# Designing an antibody against a Nostoc oxidoreductase

The starting design is an antibody Fv that sits against the C-terminal helix and a neighbouring loop of an NAD(P)H-dependent oxidoreductase from Nostoc sp. All structures and binding outcomes here are computed, not measured.

Target sequence: MPHFTPELDGDTLPTSVRDWRAVLEKYDGVIISTPEYAYGMPGVLKNALDWIVSSGELVGKPVATISASPSELGGSKAHASLVLTLTALAANLVEGGSVTISFIGKKLNANGELTDLNTVQSLKFLLDALVRGIIDNRK

Starting design: VH: EVQLQQSGAELVKPGASVKLSCTASGFTSKYNLMHWVKQRPEQGLEWIGRIITDYGLTKYDPKFQGKATITADTSSNAAYLQLSSLTSEDTAVYFCARDDGVFDYWGQGTLVTVSS VL: DIVLTQSPASLAVSLGQRATISCRASESVTSNGRKRLHWYQQKPGQPPKLLIYRASNLESGIPTRFSGSGSRTDFTLTINPVEADDVATYYCQQNSVDSVAFGGGTKLEIK

Here is the predicted structure of the unmutated complex.
Amino acid sequence: MPHFTPELDGDTLPTSVRDWRAVLEKYDGVIISTPEYAYGMPGVLKNALDWIVSSGELVGKPVATISASPSELGGSKAHASLVLTLTALAANLVEGGSVTISFIGKKLNANGELTDLNTVQSLKFLLDALVRGIIDNRK
Amino acid sequence: EVQLQQSGAELVKPGASVKLSCTASGFTSKYNLMHWVKQRPEQGLEWIGRIITDYGLTKYDPKFQGKATITADTSSNAAYLQLSSLTSEDTAVYFCARDDGVFDYWGQGTLVTVSS
Amino acid sequence: DIVLTQSPASLAVSLGQRATISCRASESVTSNGRKRLHWYQQKPGQPPKLLIYRASNLESGIPTRFSGSGSRTDFTLTINPVEADDVATYYCQQNSVDSVAFGGGTKLEIK
């Protein structure tokens, strides 16, 4: 996906951006998970979000967010940055739909499977919250 | 036309198990949040639990933990309620309901009678 | 868990008069900016039927003589004027992310 360029946002829209916008339109809700790089979300994630500012594919759309890191804070600074960006996109950040996962390396087994029961329950609650937000858009 | 069709009445003995079904038709939405509700004769409504059918995620009222098991089969658009170790207190009408922000669609109810 | 307390348990009202049914929640029923308090009518041998959703919104096909109001923890269903067809039991309900609760019900009868 190319870097966001306002001049390309129109009749010359890159195909990868068109496909990205089309995918978002198909789904009733979105889960965004992010690591933390230099106290922020990855640049590639931010760039993907920049491309939907004008077209508004996340406006009113239910969104849940996950951050994870090896640290005690669980990527909370990247999470805060993501929430600010999603707020600017007018996304529906569902109540109860946010999880920060601290010490992620200690919560995965050798096969990369999540073994911490508290984290599993938090993710189940996040999914429940996202589904509630999706269903609310019906009535 | 949207409808929830429930399985027929059951007459069962104490200690047995029963499995009730609720089949959805006419819904256009991809995801289903299906609930089960108990109503004893001339009594109020008691929420049992629910399932997010596409993901198999369940939640139960604590009173029904261990008594009720809710499952779903997305290929047949069906949700199921299994009740175990039946007693006379389980004699009731059992409703399924779809949650679309509110319980706007209900099945007709299934009577379960537990009798020796 | 949120507990819903309905009052009265039964109510007798003359045809053409106003019926008022109360529902009180043990804690706020607002989630994602929505008042998750709903009203249902149930006649014998039938499933419940939705009347009012999110405290005050009238369901399609329900007569305008049904109305709902309230906020935070205190909610009211009003039937005005009461007609013979309104003989039924009325339930309030909340549906949060974690749980669902019903009020104990209010039987409406014609005096």

Numbering runs sequentially along each chain, and antibody residues are marked heavy or light. Heavy Arg50, Asp99 and Asp100 form salt bridges with target Asp128, Arg132 and Arg138, respectively. Light Arg34 and Arg36 pair with target Asp136, and light Glu59 with target Lys139. Among these charges lie nonpolar contacts: the heavy chain covers target Leu127, Val131 and Ile135, while light CDR3 rests on target Phe125.

## 1. Heavy Gly101 to Ala

For binding, is heavy Gly101 to Ala an improvement or a regression over the starting design?

Prediction: An improvement.

Glycine in heavy CDR3 only grazes target Arg132, Ile135 and Asp136. Alanine adds a methyl group and settles against target Ile135 and Lys139, plausibly filling a small gap. The mutation is kept.

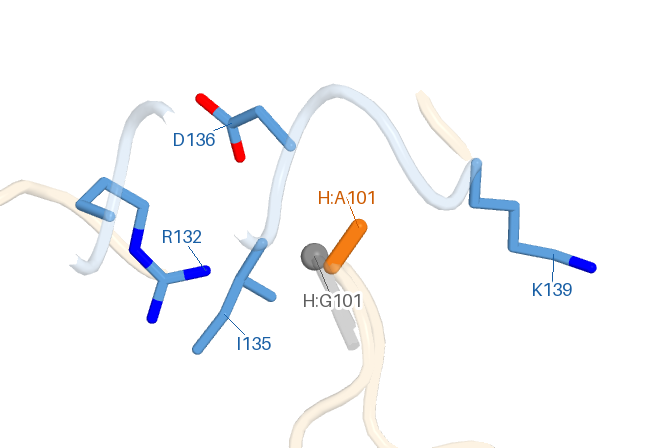
Heavy Gly101 to Ala beside target Arg132, Ile135, Asp136 and Lys139, with the old side chain gray, the new one orange and target residues blue. Only one of the repeated predictions is pictured each time, with dashes for its possible hydrogen bonds; the text counts only contacts that most of the models share.

## 2. Heavy Asp100 to Trp, light Asn95 to Gly

Does this pair hold the target more firmly than the best design so far?

Prediction: No, far less firmly.

Heavy Asp100 pairs with target Arg138, while light Asn95 brushes target Arg132. The variant has no reliable modelled placement, so its contacts are unknown. Trading a salt bridge for a bulky neutral ring may hurt, as may loosening light CDR3 with glycine.

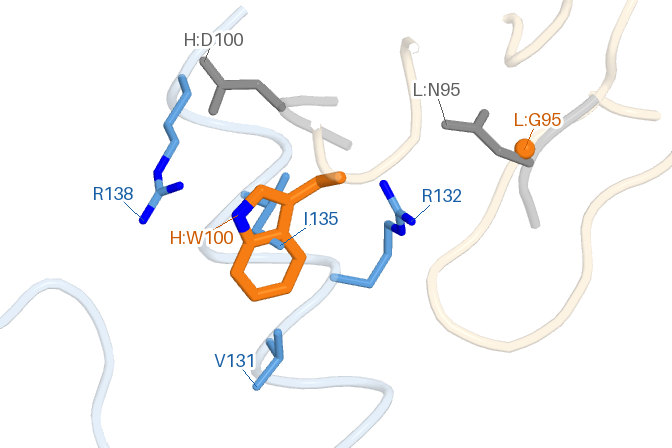
Heavy Asp100 to Trp and light Asn95 to Gly, overlaid on the earlier pose near target Arg132 and Arg138.

## 3. Heavy Tyr31 to Arg, heavy Leu57 to Ile, light Val97 to Leu

What happens to affinity when these mutations are introduced?

Prediction: Affinity falls sharply.

Beforehand, the heavy Tyr31 backbone hydrogen-bonds to target Arg138, heavy Leu57 touches target Lys124, and light Val97 nestles among target Phe125, Ala129 and Arg132. Even conservative swaps change side-chain shape and could spoil a close fit, but no dependable complex emerges to identify a cause.

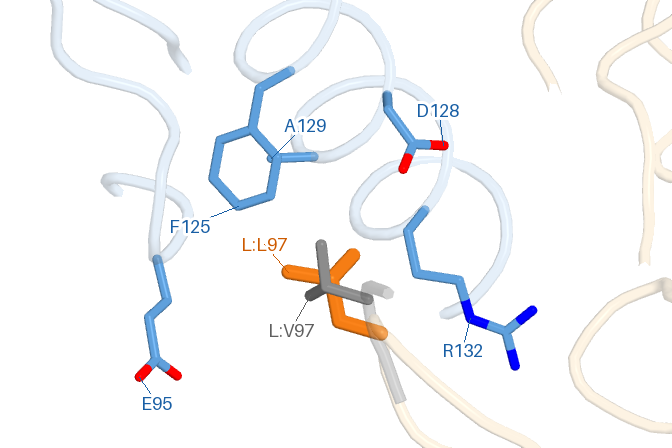
Light Val97 to Leu near target Phe125, Ala129 and Arg132.

## 4. Heavy Asp99 to Asn, heavy Ala101 to Thr, light Asp98 to Glu

Does this combination improve binding, or is it a liability?

Prediction: It is a serious liability.

Asparagine removes the charge that pairs heavy Asp99 with target Arg132, and threonine may crowd the space beside target Ile135 and Lys139. Light Asp98 has only marginal contact with target Phe125 to lose. The new binding arrangement is uncertain, so these explanations are tentative.

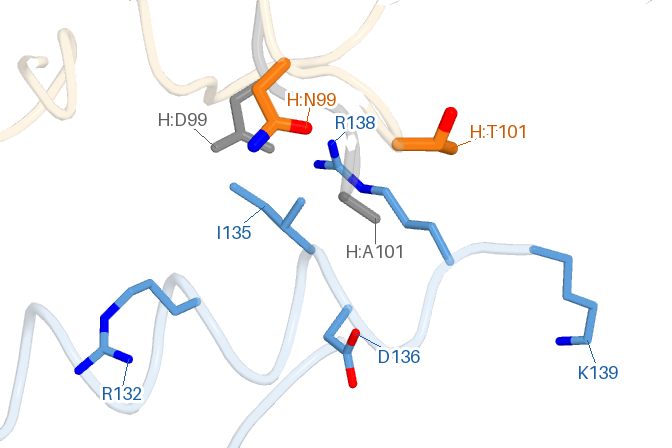
Heavy Ala101 to Thr and Asp99 to Asn near target Arg132, Ile135 and Lys139.

## 5. Light Arg34 to Tyr

Does light Arg34 to Tyr weaken the interaction?

Prediction: No, it is essentially unaffected.

This light CDR1 arginine makes a salt bridge with target Asp136 and hydrogen bonds to the target backbone. Tyrosine retains only the packing against Asp136, and heavy Val102 loses contact with target Lys139. However, light Arg54 gains a salt bridge and hydrogen bond to target Asp136, which may compensate. The mutation is not kept.

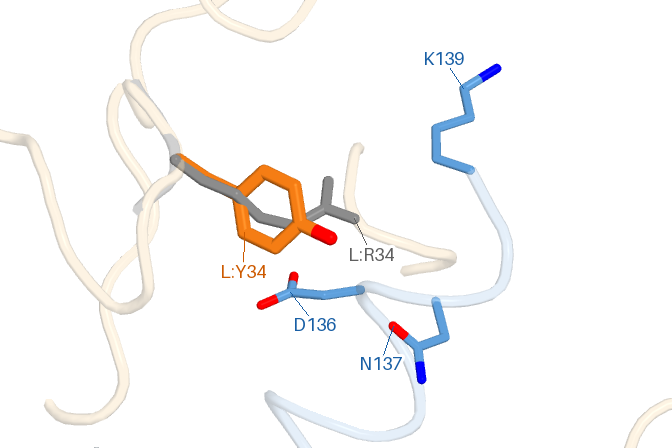
Light Arg34 to Tyr near target Asp136, Asn137 and Lys139.

## 6. Heavy Tyr55 to Phe, light Asp98 to Tyr

Does this variant at least match the best design so far?

Prediction: Yes, and surpasses it.

Tyr55 in heavy CDR2 has no persistent target contact, whereas phenylalanine, lacking the hydroxyl, lies against target Leu127 and Val131. In light CDR3, tyrosine turns a glancing contact with target Phe125 into packing. Both rings seem suited to these nonpolar surfaces, though their contributions cannot be separated. Both carry forward.

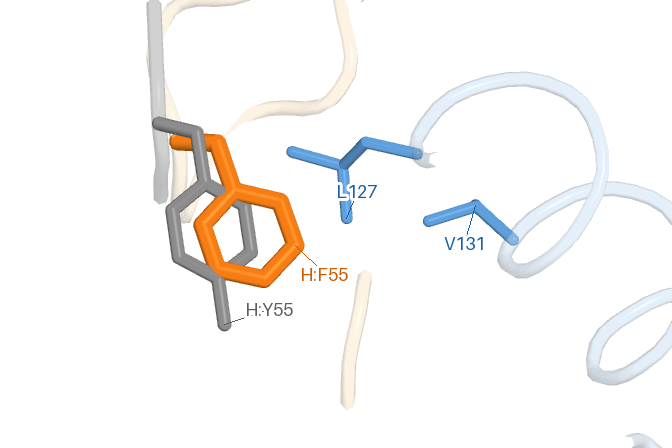
Heavy Tyr55 to Phe beside target Leu127 and Val131.

## 7. Heavy Tyr31 to Gln, heavy Asp99 to His, light Ser31 to Arg

Is this variant an improvement or a regression over the best design so far?

Prediction: A large regression.

The original residues bond with target Arg138, Arg132 and Glu95, respectively. Histidine cannot supply aspartate's negative charge, and arginine may be too long for serine's place, despite the acidic partner. The variant cannot be placed with confidence, leaving the cause unresolved.

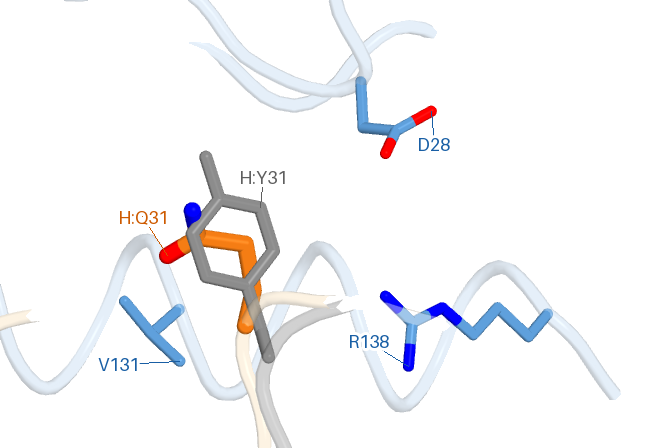
Heavy Tyr31 to Gln near target Asp28, Val131 and Arg138.

## 8. Heavy Tyr31 to Arg

Does heavy Tyr31 to Arg alone leave the target more firmly bound?

Prediction: No, about as firmly.

The backbone hydrogen bond to target Arg138 disappears, and the new positive charge sits near that same arginine. These contacts look unfavourable and do not explain the neutral result. The mutation is not kept here, but it seems unlikely to be the sole cause of variant 3's decline.

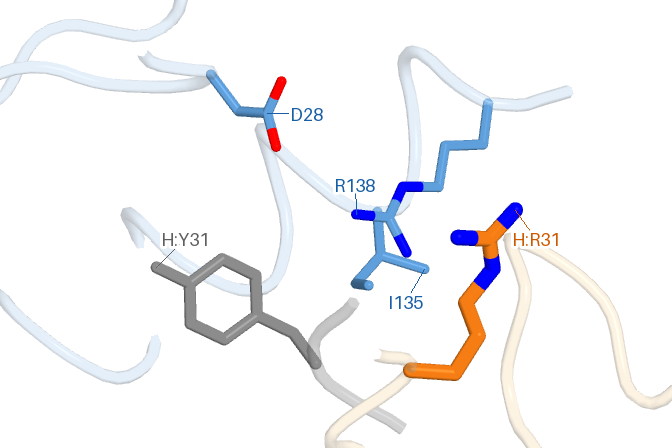
Heavy Tyr31 to Arg near target Asp28, Ile135 and Arg138.

## 9. Heavy Ser29 to Asp, light Arg36 to Tyr

How does affinity respond to these CDR1 mutations?

Prediction: Affinity falls.

Heavy Asp29 makes fuller contact with target Arg138 than serine does, but forms no salt bridge. Light Tyr36 removes a positive charge near target Arg132, yet replaces the salt bridge to target Asp136 with a hydrogen bond. Light Val97 also slips off target Phe125. The losses may outweigh the reduced repulsion.

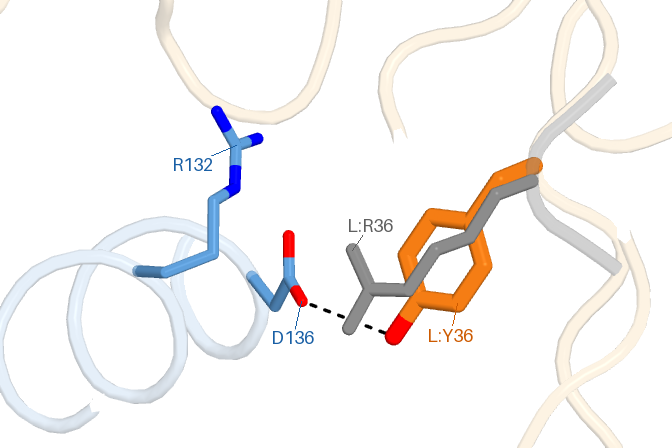
Light Arg36 to Tyr beside target Arg132 and Asp136.

## 10. Heavy Asp99 to Tyr, light Arg36 to Met, light Tyr53 to Glu

Do these mutations help binding, or are they a liability?

Prediction: They are a major liability.

Neutral side chains replace salt-bridge partners of target Arg132 and Asp136. The light framework also loses the ring resting on target Lys139. Glutamate could in principle pair with that lysine, but no trustworthy pose shows it doing so. The lost charge pairs are a plausible cause.

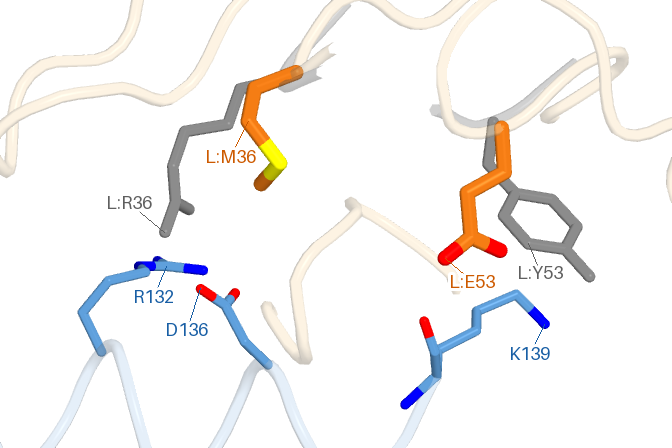
Light Arg36 to Met and Tyr53 to Glu, overlaid on the earlier pose near target Arg132, Asp136 and Lys139.

## 11. Heavy Arg50 to Leu, heavy Asp100 to Tyr, light Tyr53 to Arg

Does this set weaken the interaction?

Prediction: Yes, severely.

The heavy mutations remove the charges that pair with target Asp128 and Arg138. Light Arg53 introduces a positive charge where tyrosine meets the positive target Lys139. All could worsen the electrostatic match, although the modelled complex is too uncertain to reveal new contacts.

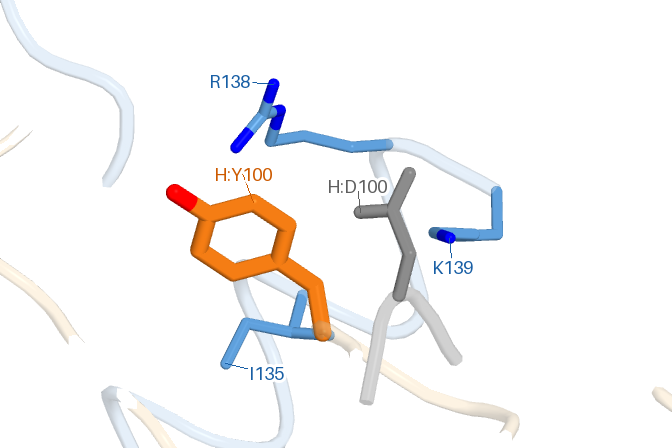
Heavy Asp100 to Tyr near target Ile135, Arg138 and Lys139.

## 12. Heavy Tyr31 to Arg, heavy Leu33 to Phe, heavy Ile52 to Asn

The best design so far sets the bar. Does this variant clear it?

Prediction: Yes, and it binds better.

Heavy Leu33 only skims target Arg132 and Ile135, while the larger phenylalanine lies across target Asp128, Val131, Arg132 and Ile135. Heavy Asn52 keeps isoleucine's contact with target Val131, and its amide adds a hydrogen bond to target Asp128. Heavy Arg31 preserves the backbone bond to target Arg138, touches target Val131 and forms a salt bridge with target Asp28. Elsewhere, light Asn32 gains a hydrogen bond to target Asn92.

Since heavy Arg31 alone is neutral, its new neighbours may help position it, or may supply the gain themselves. All three mutations are kept.

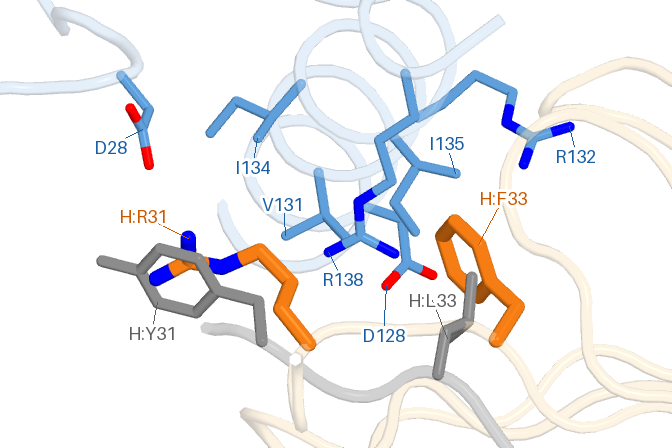
Heavy Tyr31 to Arg and Leu33 to Phe near target Asp28, Asp128, Val131, Arg132, Ile135 and Arg138.

## 13. Heavy Phe33 to Lys

For binding, is heavy Phe33 to Lys an improvement or a regression?

Prediction: A steep regression.

The ring spanning the target helix gives way to a flexible, charged chain, and no convincing pose remains. Lysine probably suits neither the nonpolar target Val131 and Ile135 nor the positive target Arg132. As a lone mutation, it points directly to this position's sensitivity.

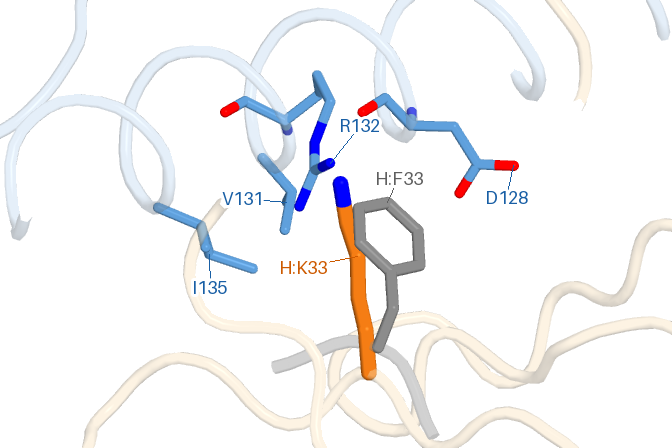
Heavy Phe33 to Lys, overlaid on the earlier pose near target Asp128, Val131, Arg132 and Ile135.

## 14. Heavy Ser29 to Phe, heavy Ala101 to Gly, light Arg34 to Tyr

Does this variant grip the target more firmly than the best design so far?

Prediction: No, less firmly.

Heavy Phe29 loses serine's hydrogen bond to target Arg138 and finds no lasting contact, although heavy Asn32 picks up a bond to that arginine. Heavy Gly101 gives up close packing against target Ile135, Asp136 and Lys139. Light Tyr34 still touches target Asp136, without arginine's polar bonds. Variant 1 suggests that the missing methyl contributes to the decline.

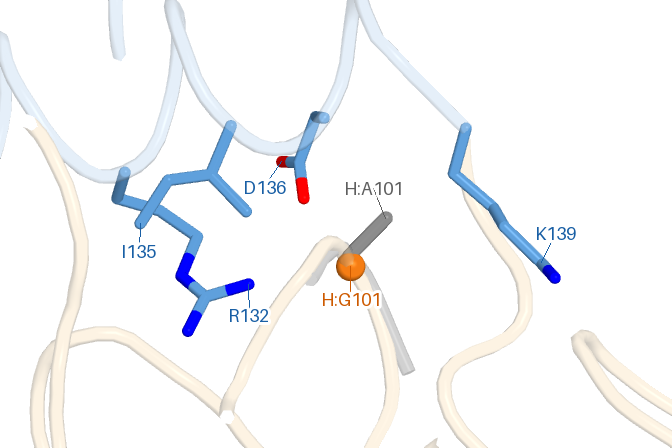
Heavy Ala101 to Gly near target Ile135, Asp136 and Lys139.

## 15. Heavy Phe55 to Lys, light Ser31 to Asp, light Val97 to Ala

What do these mutations do to affinity?

Prediction: Affinity drops greatly.

Heavy Lys55 scarcely reaches target Leu127 and loses target Val131. Light Asp31 replaces a hydrogen bond to target Glu95 with a like-charge encounter. Light Ala97 keeps target Arg132 but lets go of target Phe125, Asp128 and Ala129. The bridge from heavy Arg31 to target Asp28 also breaks. Lost packing and added repulsion probably combine.

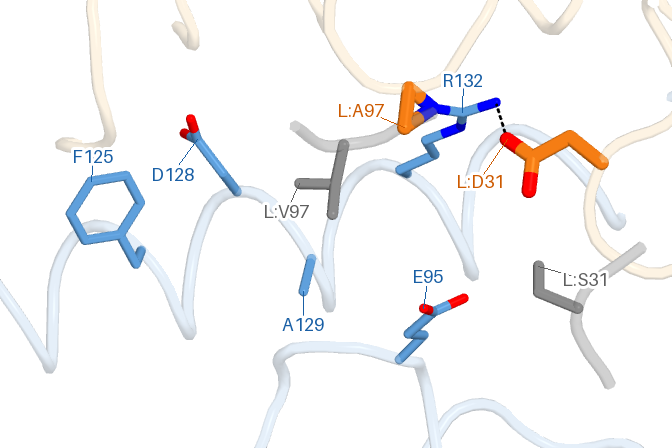
Light Val97 to Ala and Ser31 to Asp near target Glu95, Phe125, Ala129 and Arg132.

## 16. Light Glu59 to Asp, light Ser96 to Ile

Does this pair improve binding, or is it a liability?

Prediction: It is a severe liability.

The shorter light Asp59 retains the salt bridge to target Lys139, and light Ile96 loses only a faint contact with target Arg132. Light Asn32 shifts its hydrogen bonds from target Asn92 and Leu93 to Glu95, while heavy Ala101 leaves target Asp136. These modest changes do not explain so large a drop.

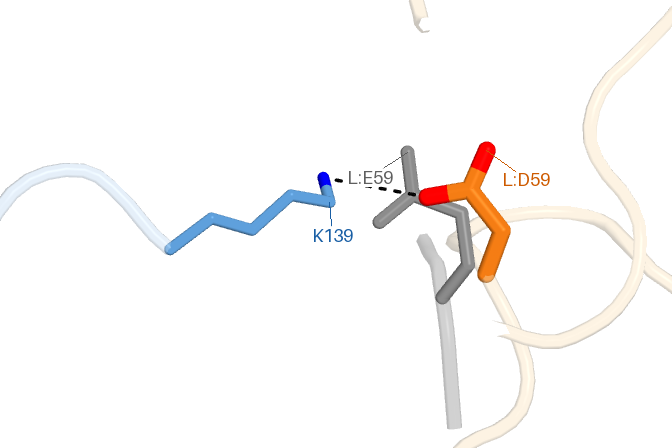
Light Glu59 to Asp beside target Lys139.

## What the target wants from a binder

Variant 12 is the best overall, with a confidently modelled interface and far better predicted binding than the start. It carries heavy Tyr31 to Arg, Leu33 to Phe, Ile52 to Asn, Tyr55 to Phe and Gly101 to Ala, plus light Asp98 to Tyr.

Final design: VH: EVQLQQSGAELVKPGASVKLSCTASGFTSKRNFMHWVKQRPEQGLEWIGRINTDFGLTKYDPKFQGKATITADTSSNAAYLQLSSLTSEDTAVYFCARDDAVFDYWGQGTLVTVSS VL: DIVLTQSPASLAVSLGQRATISCRASESVTSNGRKRLHWYQQKPGQPPKLLIYRASNLESGIPTRFSGSGSRTDFTLTINPVEADDVATYYCQQNSVYSVAFGGGTKLEIK

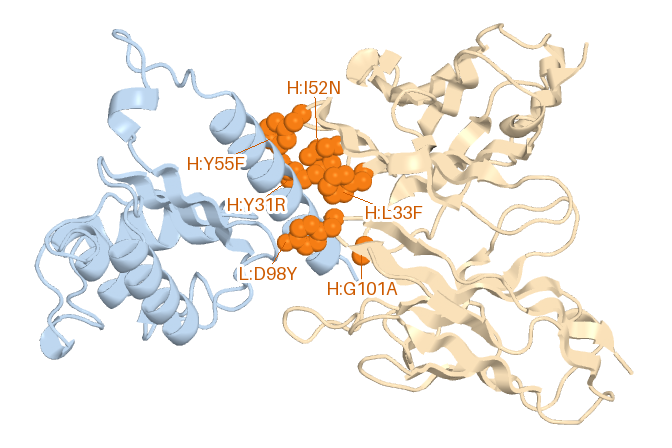
The final complex, with the target pale blue, the antibody pale orange and side chains that differ from the start as orange spheres.

The predictions favor close nonpolar packing along the target helix: aromatic rings at heavy 33 and 55 over target Leu127, Val131 and Ile135, a small alanine at heavy 101, and light Val97 and Tyr98 against target Phe125.

They also favor matched charges around that packing. Heavy Arg31, Arg50, Asp99 and Asp100 pair with target Asp28, Asp128, Arg132 and Arg138, respectively, and light Arg36 with target Asp136. Neutral hydrogen-bonding residues at heavy 52 and light 31 suit target Asp128 and Glu95. Most of these preferences come from combined mutations, and light Arg34 shows that a salt bridge can be replaceable.

The clearest single change to avoid is lysine at heavy 33. The predictions also disfavor combinations that strip the heavy CDR3 aspartates, shrink well-packed side chains or place an acid beside target Glu95.